Target, a DUF2283 domain-containing protein from candidate phyla bacteria (possibly one domain of it): MIKNVNMKIQYDKIADAMYIYFKKGAVAQTKKISNRVLLDLDKEGNVLGMELLVASSQMSKKEIGKVSFEAPVYA

Starting binder, a nanobody (VHH): QVQLVESGGGVVQPGRSLRLSCAASGSISGLNFMGWYRQAPGKQRELVASIHTIVGTTNYADSVKGRFTISRDNSKNTMYLQMNSLKPEDTAVYYCYARSLSTDPDADNLFKNYWGQGTQVTVSS

Predicted complex (target, then binder):
Amino acid sequence: MIKNVNMKIQYDKIADAMYIYFKKGAVAQTKKISNRVLLDLDKEGNVLGMELLVASSQMSKKEIGKVSFEAPVYA
Amino acid sequence: QVQLVESGGGVVQPGRSLRLSCAASGSISGLNFMGWYRQAPGKQRELVASIHTIVGTTNYADSVKGRFTISRDNSKNTMYLQMNSLKPEDTAVYYCYARSLSTDPDADNLFKNYWGQGTQVTVSS
Repeated sequence: MIKNVNMKIQYDKIADAMYIYFKKGAVAQTKKISNRVLLDLDKEGNVLGMELLVASSQMSKKEIGKVSFEAPVYA
Repeated sequence: QVQLVESGGGVVQPGRSLRLSCAASGSISGLNFMGWYRQAPGKQRELVASIHTIVGTTNYADSVKGRFTISRDNSKNTMYLQMNSLKPEDTAVYYCYARSLSTDPDADNLFKNYWGQGTQVTVSS
């Protein structure tokens, strides 16, 4: 089975950084939202990924390695 | 295949300064994060300073804020750590660290980590 993975979250324990991948694409620009939040954008401005720097100060260490996904139930 | 080579370590008296260098070579186009970590005997390796190589954002351990400065020379692919007002507590092996990031969701691991061999810094009278 080929899995179509559109979203992936991974924590870099060494850099204390979390990357949230939304979709595949070529990064045209990395935009600094703050000293702790970066966005990777394609040439049309769509978000490809987001990086959270100093992630342990922005969320609990117990939660960094865990993800819950809550979405509407579809028919 | 990234190689990191540190230099600039040595023995100095308290209050003096040192400048560490880390030259990066190889497949360096994917690197987006670099930093200095240190490990004293009997202690865990700890972050000293980091720099996001794309946007330039820096971060420092509280114990070195105001005394140490991380910087980068993009034309030489070299990162520096200027260490001023050195204290005996700064004695450690200092390691250069670099990270490449993949935005390909099919990759098993989005991060690849590279370490230098370390350079000894000793602060003693």

The site spans the target's strands and adjoining loops. At the start, the binder's CDR3 lies along target Lys8, Gln10, Asp12, Tyr19 and Tyr21, while CDR2 meets Thr30, Lys32, Leu38, Glu51 and Leu53. A target loop carrying Ile14 and Ala15 rests against CDR1, CDR3 and the framework. Numbering is sequential along each chain, with no antibody scheme. All structures and binding outcomes here are computed, not measured.

Problem: Round 1 makes the substitution V55M in CDR2 of the starting design. How does it fare?

Solution: It is predicted to diminish binding. The binder's Val55 sits against target Lys32 and Leu38, but with methionine the model cannot place the binder reliably. A longer side chain may not fit there. The starting design remains the running best.

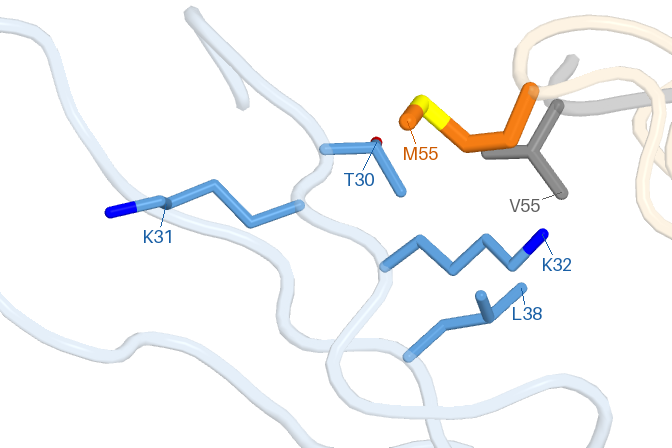
V55M near target Thr30, Lys32 and Leu38, with the old side chain gray, the new one orange and target residues blue. Here and below, any dashes link polar atoms that lie close in one sampled model; the text goes by what most predictions agree on, which may be fewer bonds.

Problem: Round 2 tries D108P in CDR3. What happens?

Solution: Binding is predicted to improve, and D108P is carried forward. Asp108 only grazes target Lys8 and Gln10, and proline makes no consistent contact. The gains appear in CDR2, where binder Val55 reaches target Thr30 and binder Asn59 meets target Val54. Removing the aspartate may let the binder settle differently, an indirect effect.

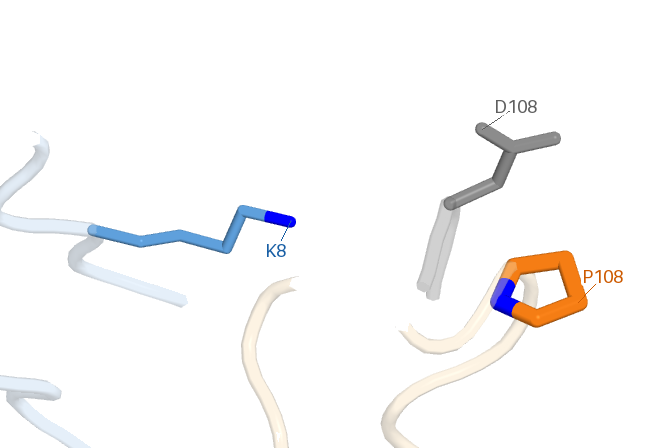
D108P beside target Lys8.

Problem: What does V55Y+F111A, in CDR2 and CDR3, do in round 3?

Solution: The variant is far less likely to bind, by the model, and is dropped. Val55 had touched target Thr30, Lys32 and Leu38, and Phe111 had covered Gln10, Asp12 and Tyr19. Now no dependable pose emerges. Tyrosine may crowd the first spot while alanine leaves the second bare, but their shares cannot be separated.

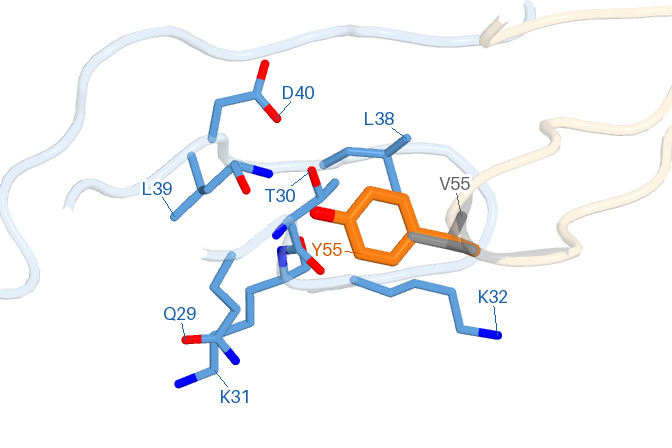
V55Y laid onto the earlier design's pose, near target Thr30, Lys32, Leu38 and Asp40.

Problem: Round 4 puts H52M into CDR2. How does it compare with the running best?

Solution: The model expects weaker binding, so His52 stays. Both side chains contact target Leu38 and Leu53, but methionine loses histidine's hydrogen bond to Glu51. Binder Asn59 also leaves target Val54. The position seems to need a hydrogen-bond donor as well as nonpolar surface.

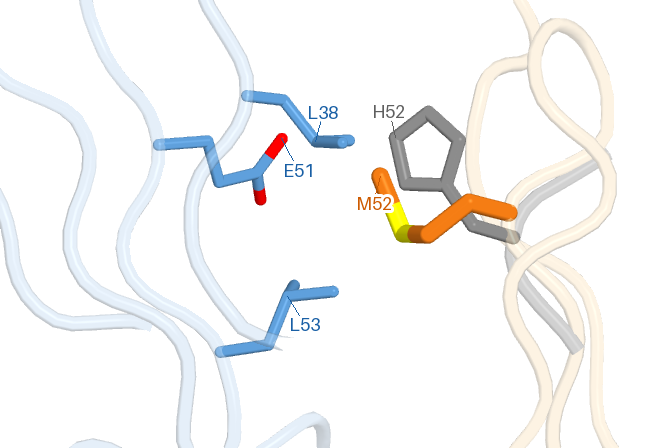
H52M among target Leu38, Glu51 and Leu53.

Problem: What follows from L110P in CDR3 in round 5?

Solution: Predicted binding is about the same, and Leu110 is retained. Leucine lies against target Lys8 and Gln10, whereas proline keeps only Gln10. Binder Phe111 picks up target Tyr11, which may offset the loss.

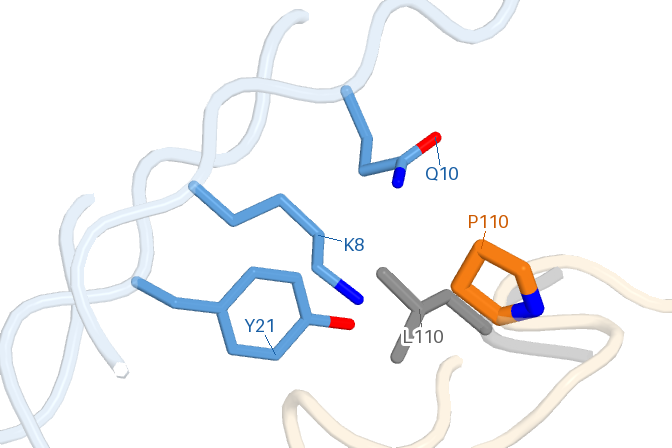
L110P near target Lys8, Gln10 and Tyr21.

Problem: Round 6 tests I54S in CDR2. What is the effect?

Solution: The model sees no real change in binding, and the running best stands. Small, polar serine touches target Thr30 just as isoleucine does, suggesting that hydrophobic bulk adds little here.

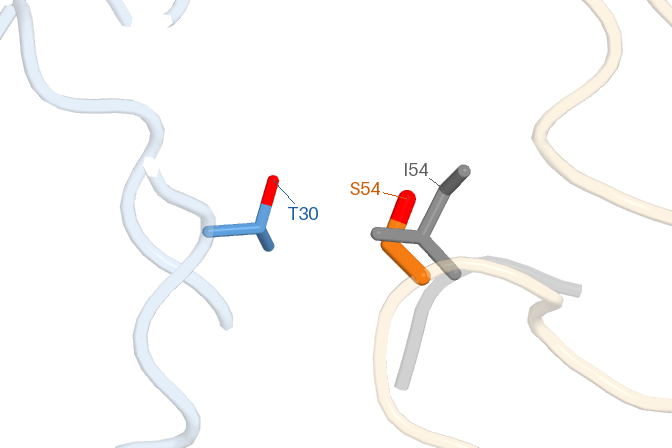
I54S beside target Thr30.

Problem: How does N32Q, in CDR1, fare in round 7?

Solution: It is predicted to diminish binding and is discarded. Asn32 brushes target Glu51, while glutamine, with the same amide on a longer arm, finds no lasting partner. So faint a contact does not fully explain the decline.

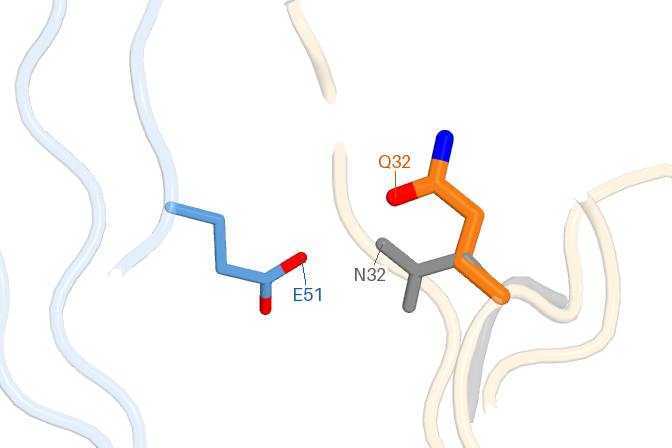
N32Q near target Glu51.

Problem: Round 8 introduces L101I in CDR3. What results?

Solution: By the model, this variant is less likely to bind, so Leu101 remains. Both isomers rest against target Tyr19, but binder Val55 loses target Thr30. Isoleucine branches closer to the backbone, which might shift how the binder sits.

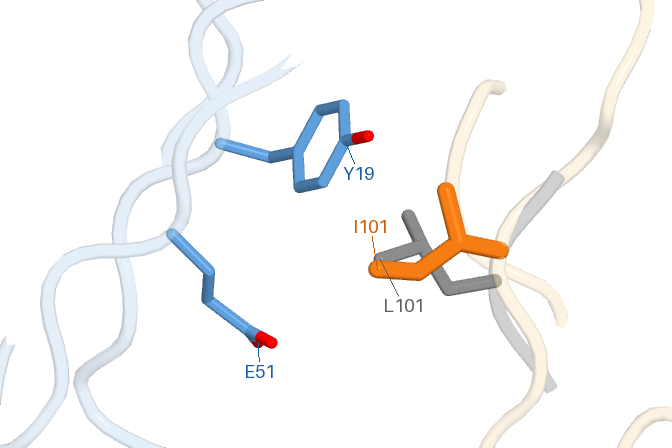
L101I near target Tyr19 and Glu51.

Problem: What does round 9's substitution, D106N in CDR3, do?

Solution: Binding is predicted to hold about steady, and Asp106 is kept. Its salt bridge with target Lys24 gives way to glancing contact between the asparagine and target Asn4 and Val5. Binder Leu110 also slips off target Lys8. This particular charge pair appears dispensable.

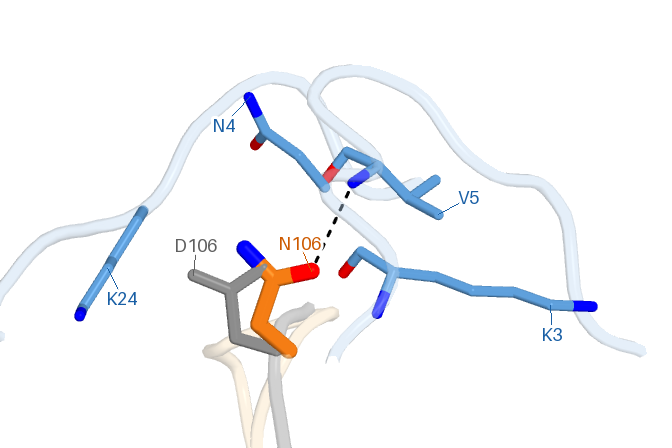
D106N near target Asn4, Val5 and Lys24.

Problem: Round 10 makes F33H in CDR1. How does the design respond?

Solution: Predicted binding falls, and the substitution is dropped. Either ring contacts target Ala15. Elsewhere, binder Thr57 gains target Leu53 while Val55 loses Thr30. The smaller, more polar histidine may be a poorer cover for alanine's methyl group.

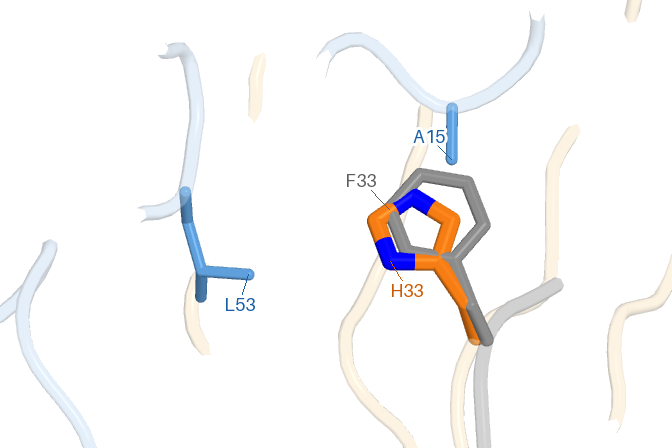
F33H near target Ala15 and Leu53.

Problem: What comes of D104R in CDR3 in round 11?

Solution: The variant is less likely to bind, by the model, so Asp104 stays. Aspartate forms a salt bridge with target Lys24, and arginine holds on to nothing. Reversing the charge probably turns attraction into repulsion, a harsher change than neutralizing Asp106.

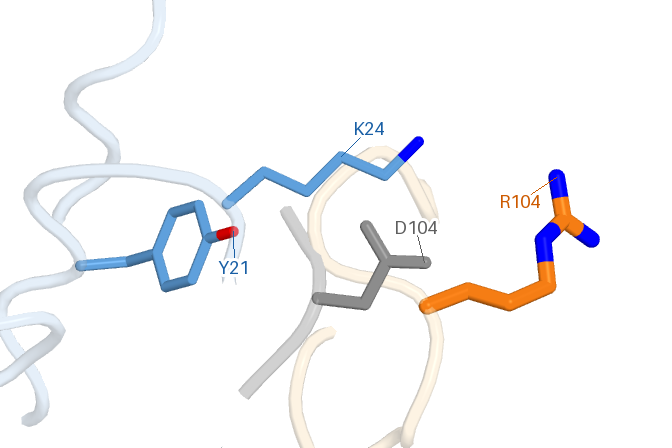
D104R near target Tyr21 and Lys24.

Problem: Round 12 tries F33Y in CDR1. What is the outcome?

Solution: Binding is expected to be essentially unchanged, and Phe33 remains. Tyrosine preserves the contact with target Ala15, although binder Leu110 loses target Lys8. Taken with F33H, this suggests that a six-membered aromatic ring suits the spot, with or without a hydroxyl.

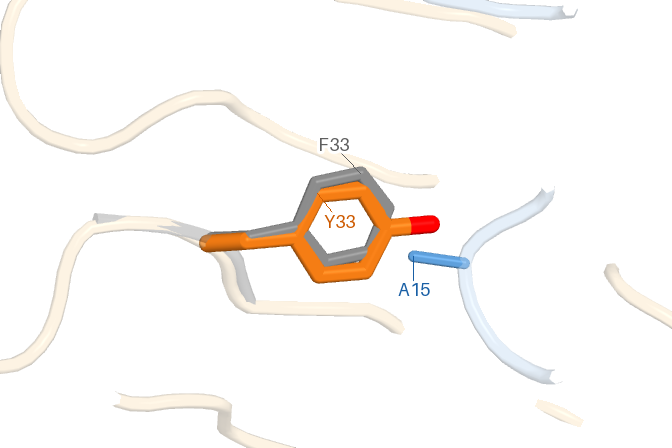
F33Y beside target Ala15.

Problem: How does N59W in CDR2 do in round 13?

Solution: The model predicts diminished binding, leaving the running best as it is. Asparagine and tryptophan both touch target Val54, so the large ring gains no new partner. The contacts do not reveal why it does worse.

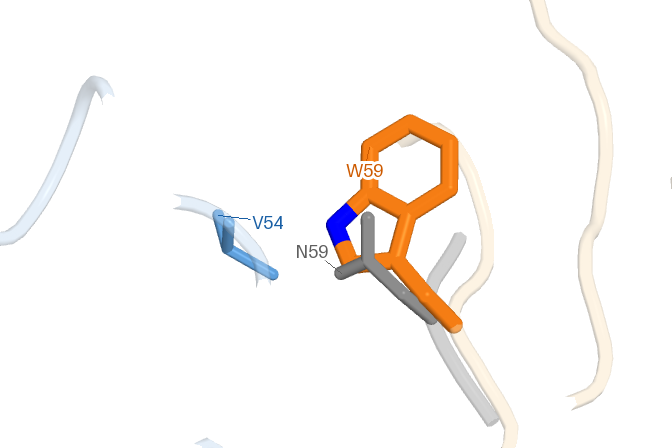
N59W beside target Val54.

Problem: Round 14 combines I54K+R99H, in CDR2 and CDR3. What happens?

Solution: The pair is predicted to boost binding, and both join D108P in the running best. Lys54 only skims target Thr30, which isoleucine had contacted more fully. Arg99 had formed salt bridges with target Asp12 and Glu51, whereas His99 nestles against Asp12 and hydrogen-bonds to it.

Elsewhere, binder Asn32 now hydrogen-bonds to target Glu51, the Pro108 backbone bonds to Gln10, and Phe111 reaches Tyr11. Binder Val55 loses Thr30, and Asn113 loses Ile14. The shorter histidine may leave Glu51 free for Asn32, but neither substitution is tested alone, so the credit belongs to the pair.

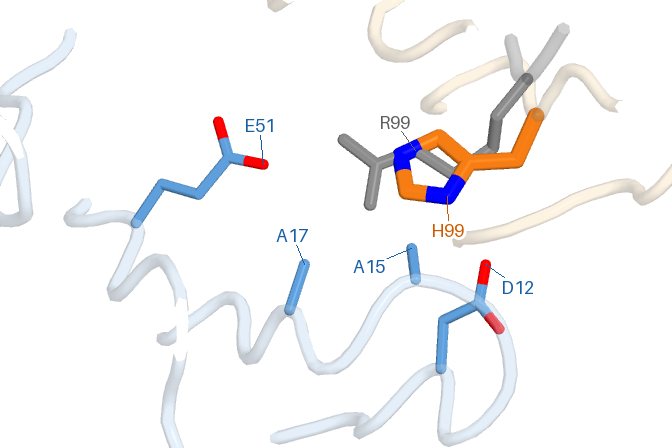
R99H near target Asp12, Ala15, Ala17 and Glu51.

Problem: What is the effect of P108G in CDR3 in round 15?

Solution: The predicted likelihood of binding hardly moves, and Pro108 is retained. Glycine makes the same backbone hydrogen bond to target Gln10. Since a flexible residue serves as well as a rigid one, the gain in round 2 may owe more to losing aspartate than to adding proline.

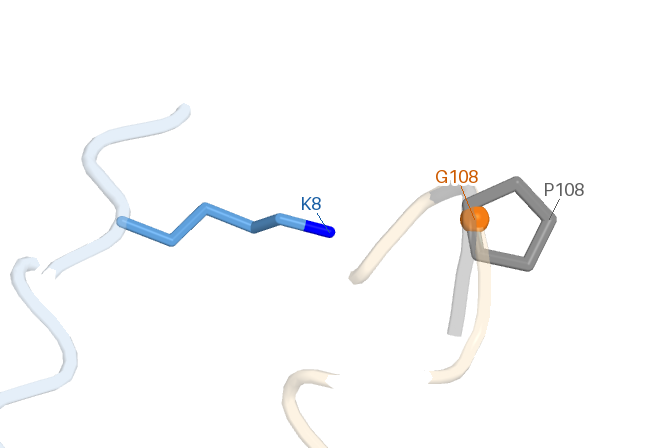
P108G beside target Lys8.

Problem: Round 16 makes P105S in CDR3. How does it fare?

Solution: This design is more likely to bind, by the model, and becomes the running best. Pro105 had a backbone hydrogen bond to target Lys8 and lay against Tyr21 and Lys24. Serine merely grazes the latter two. However, binder Thr103 now contacts target Tyr19 and Tyr21 and forms a main-chain hydrogen bond with the backbone of Gly25. Removing proline's constraint plausibly lets the loop rearrange and bring Thr103 in.

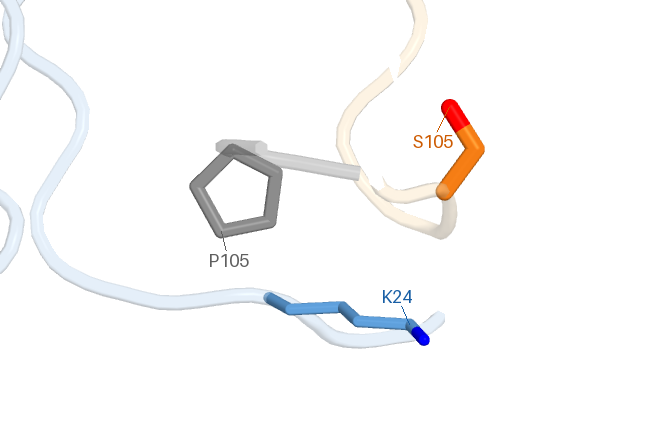
P105S near target Lys24, with the old binder laid onto the new pose.

The overall best design carries I54K+R99H+P105S+D108P. It is predicted to be far more likely to bind than the start, though confidence in its modelled interface is moderate.

Final sequence: QVQLVESGGGVVQPGRSLRLSCAASGSISGLNFMGWYRQAPGKQRELVASIHTKVGTTNYADSVKGRFTISRDNSKNTMYLQMNSLKPEDTAVYYCYAHSLSTDSDAPNLFKNYWGQGTQVTVSS

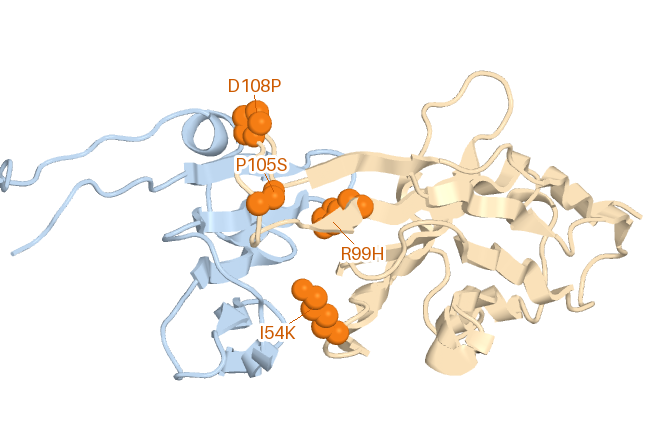
The whole final complex, with the target pale blue, the binder pale orange and the side chains that differ from the start as orange spheres.

For this target, the predictions favor a CDR3 that follows the strands closely. The backbone of binder residues 107, 108 and 110 hydrogen-bonds to target Lys8 and Gln10, while Leu101, Thr103, Leu110 and Phe111 cover the surface around Tyr19 and Tyr21. Serine is preferred to proline at 105, and proline or glycine suits 108. Target Ile14 and Ala15 are met by aromatic side chains: binder Tyr37, Tyr97 and Trp115, with phenylalanine or tyrosine at 33. The target's Asp12 and Glu51 take hydrogen bonds from binder Asn32, His52, Tyr97, His99 and Asn113, with His99 supported only alongside Lys54. Compact valine is favored at binder position 55 and aspartate at 104, while 54, 106 and 110 allow some latitude.

The predictions argue against larger side chains at binder positions 32, 55 and 59, histidine at 33, losing the hydrogen-bond donor at 52, isoleucine at 101 and a positive charge at 104. Shrinking Phe111 is also suspect, though it is tested only together with V55Y.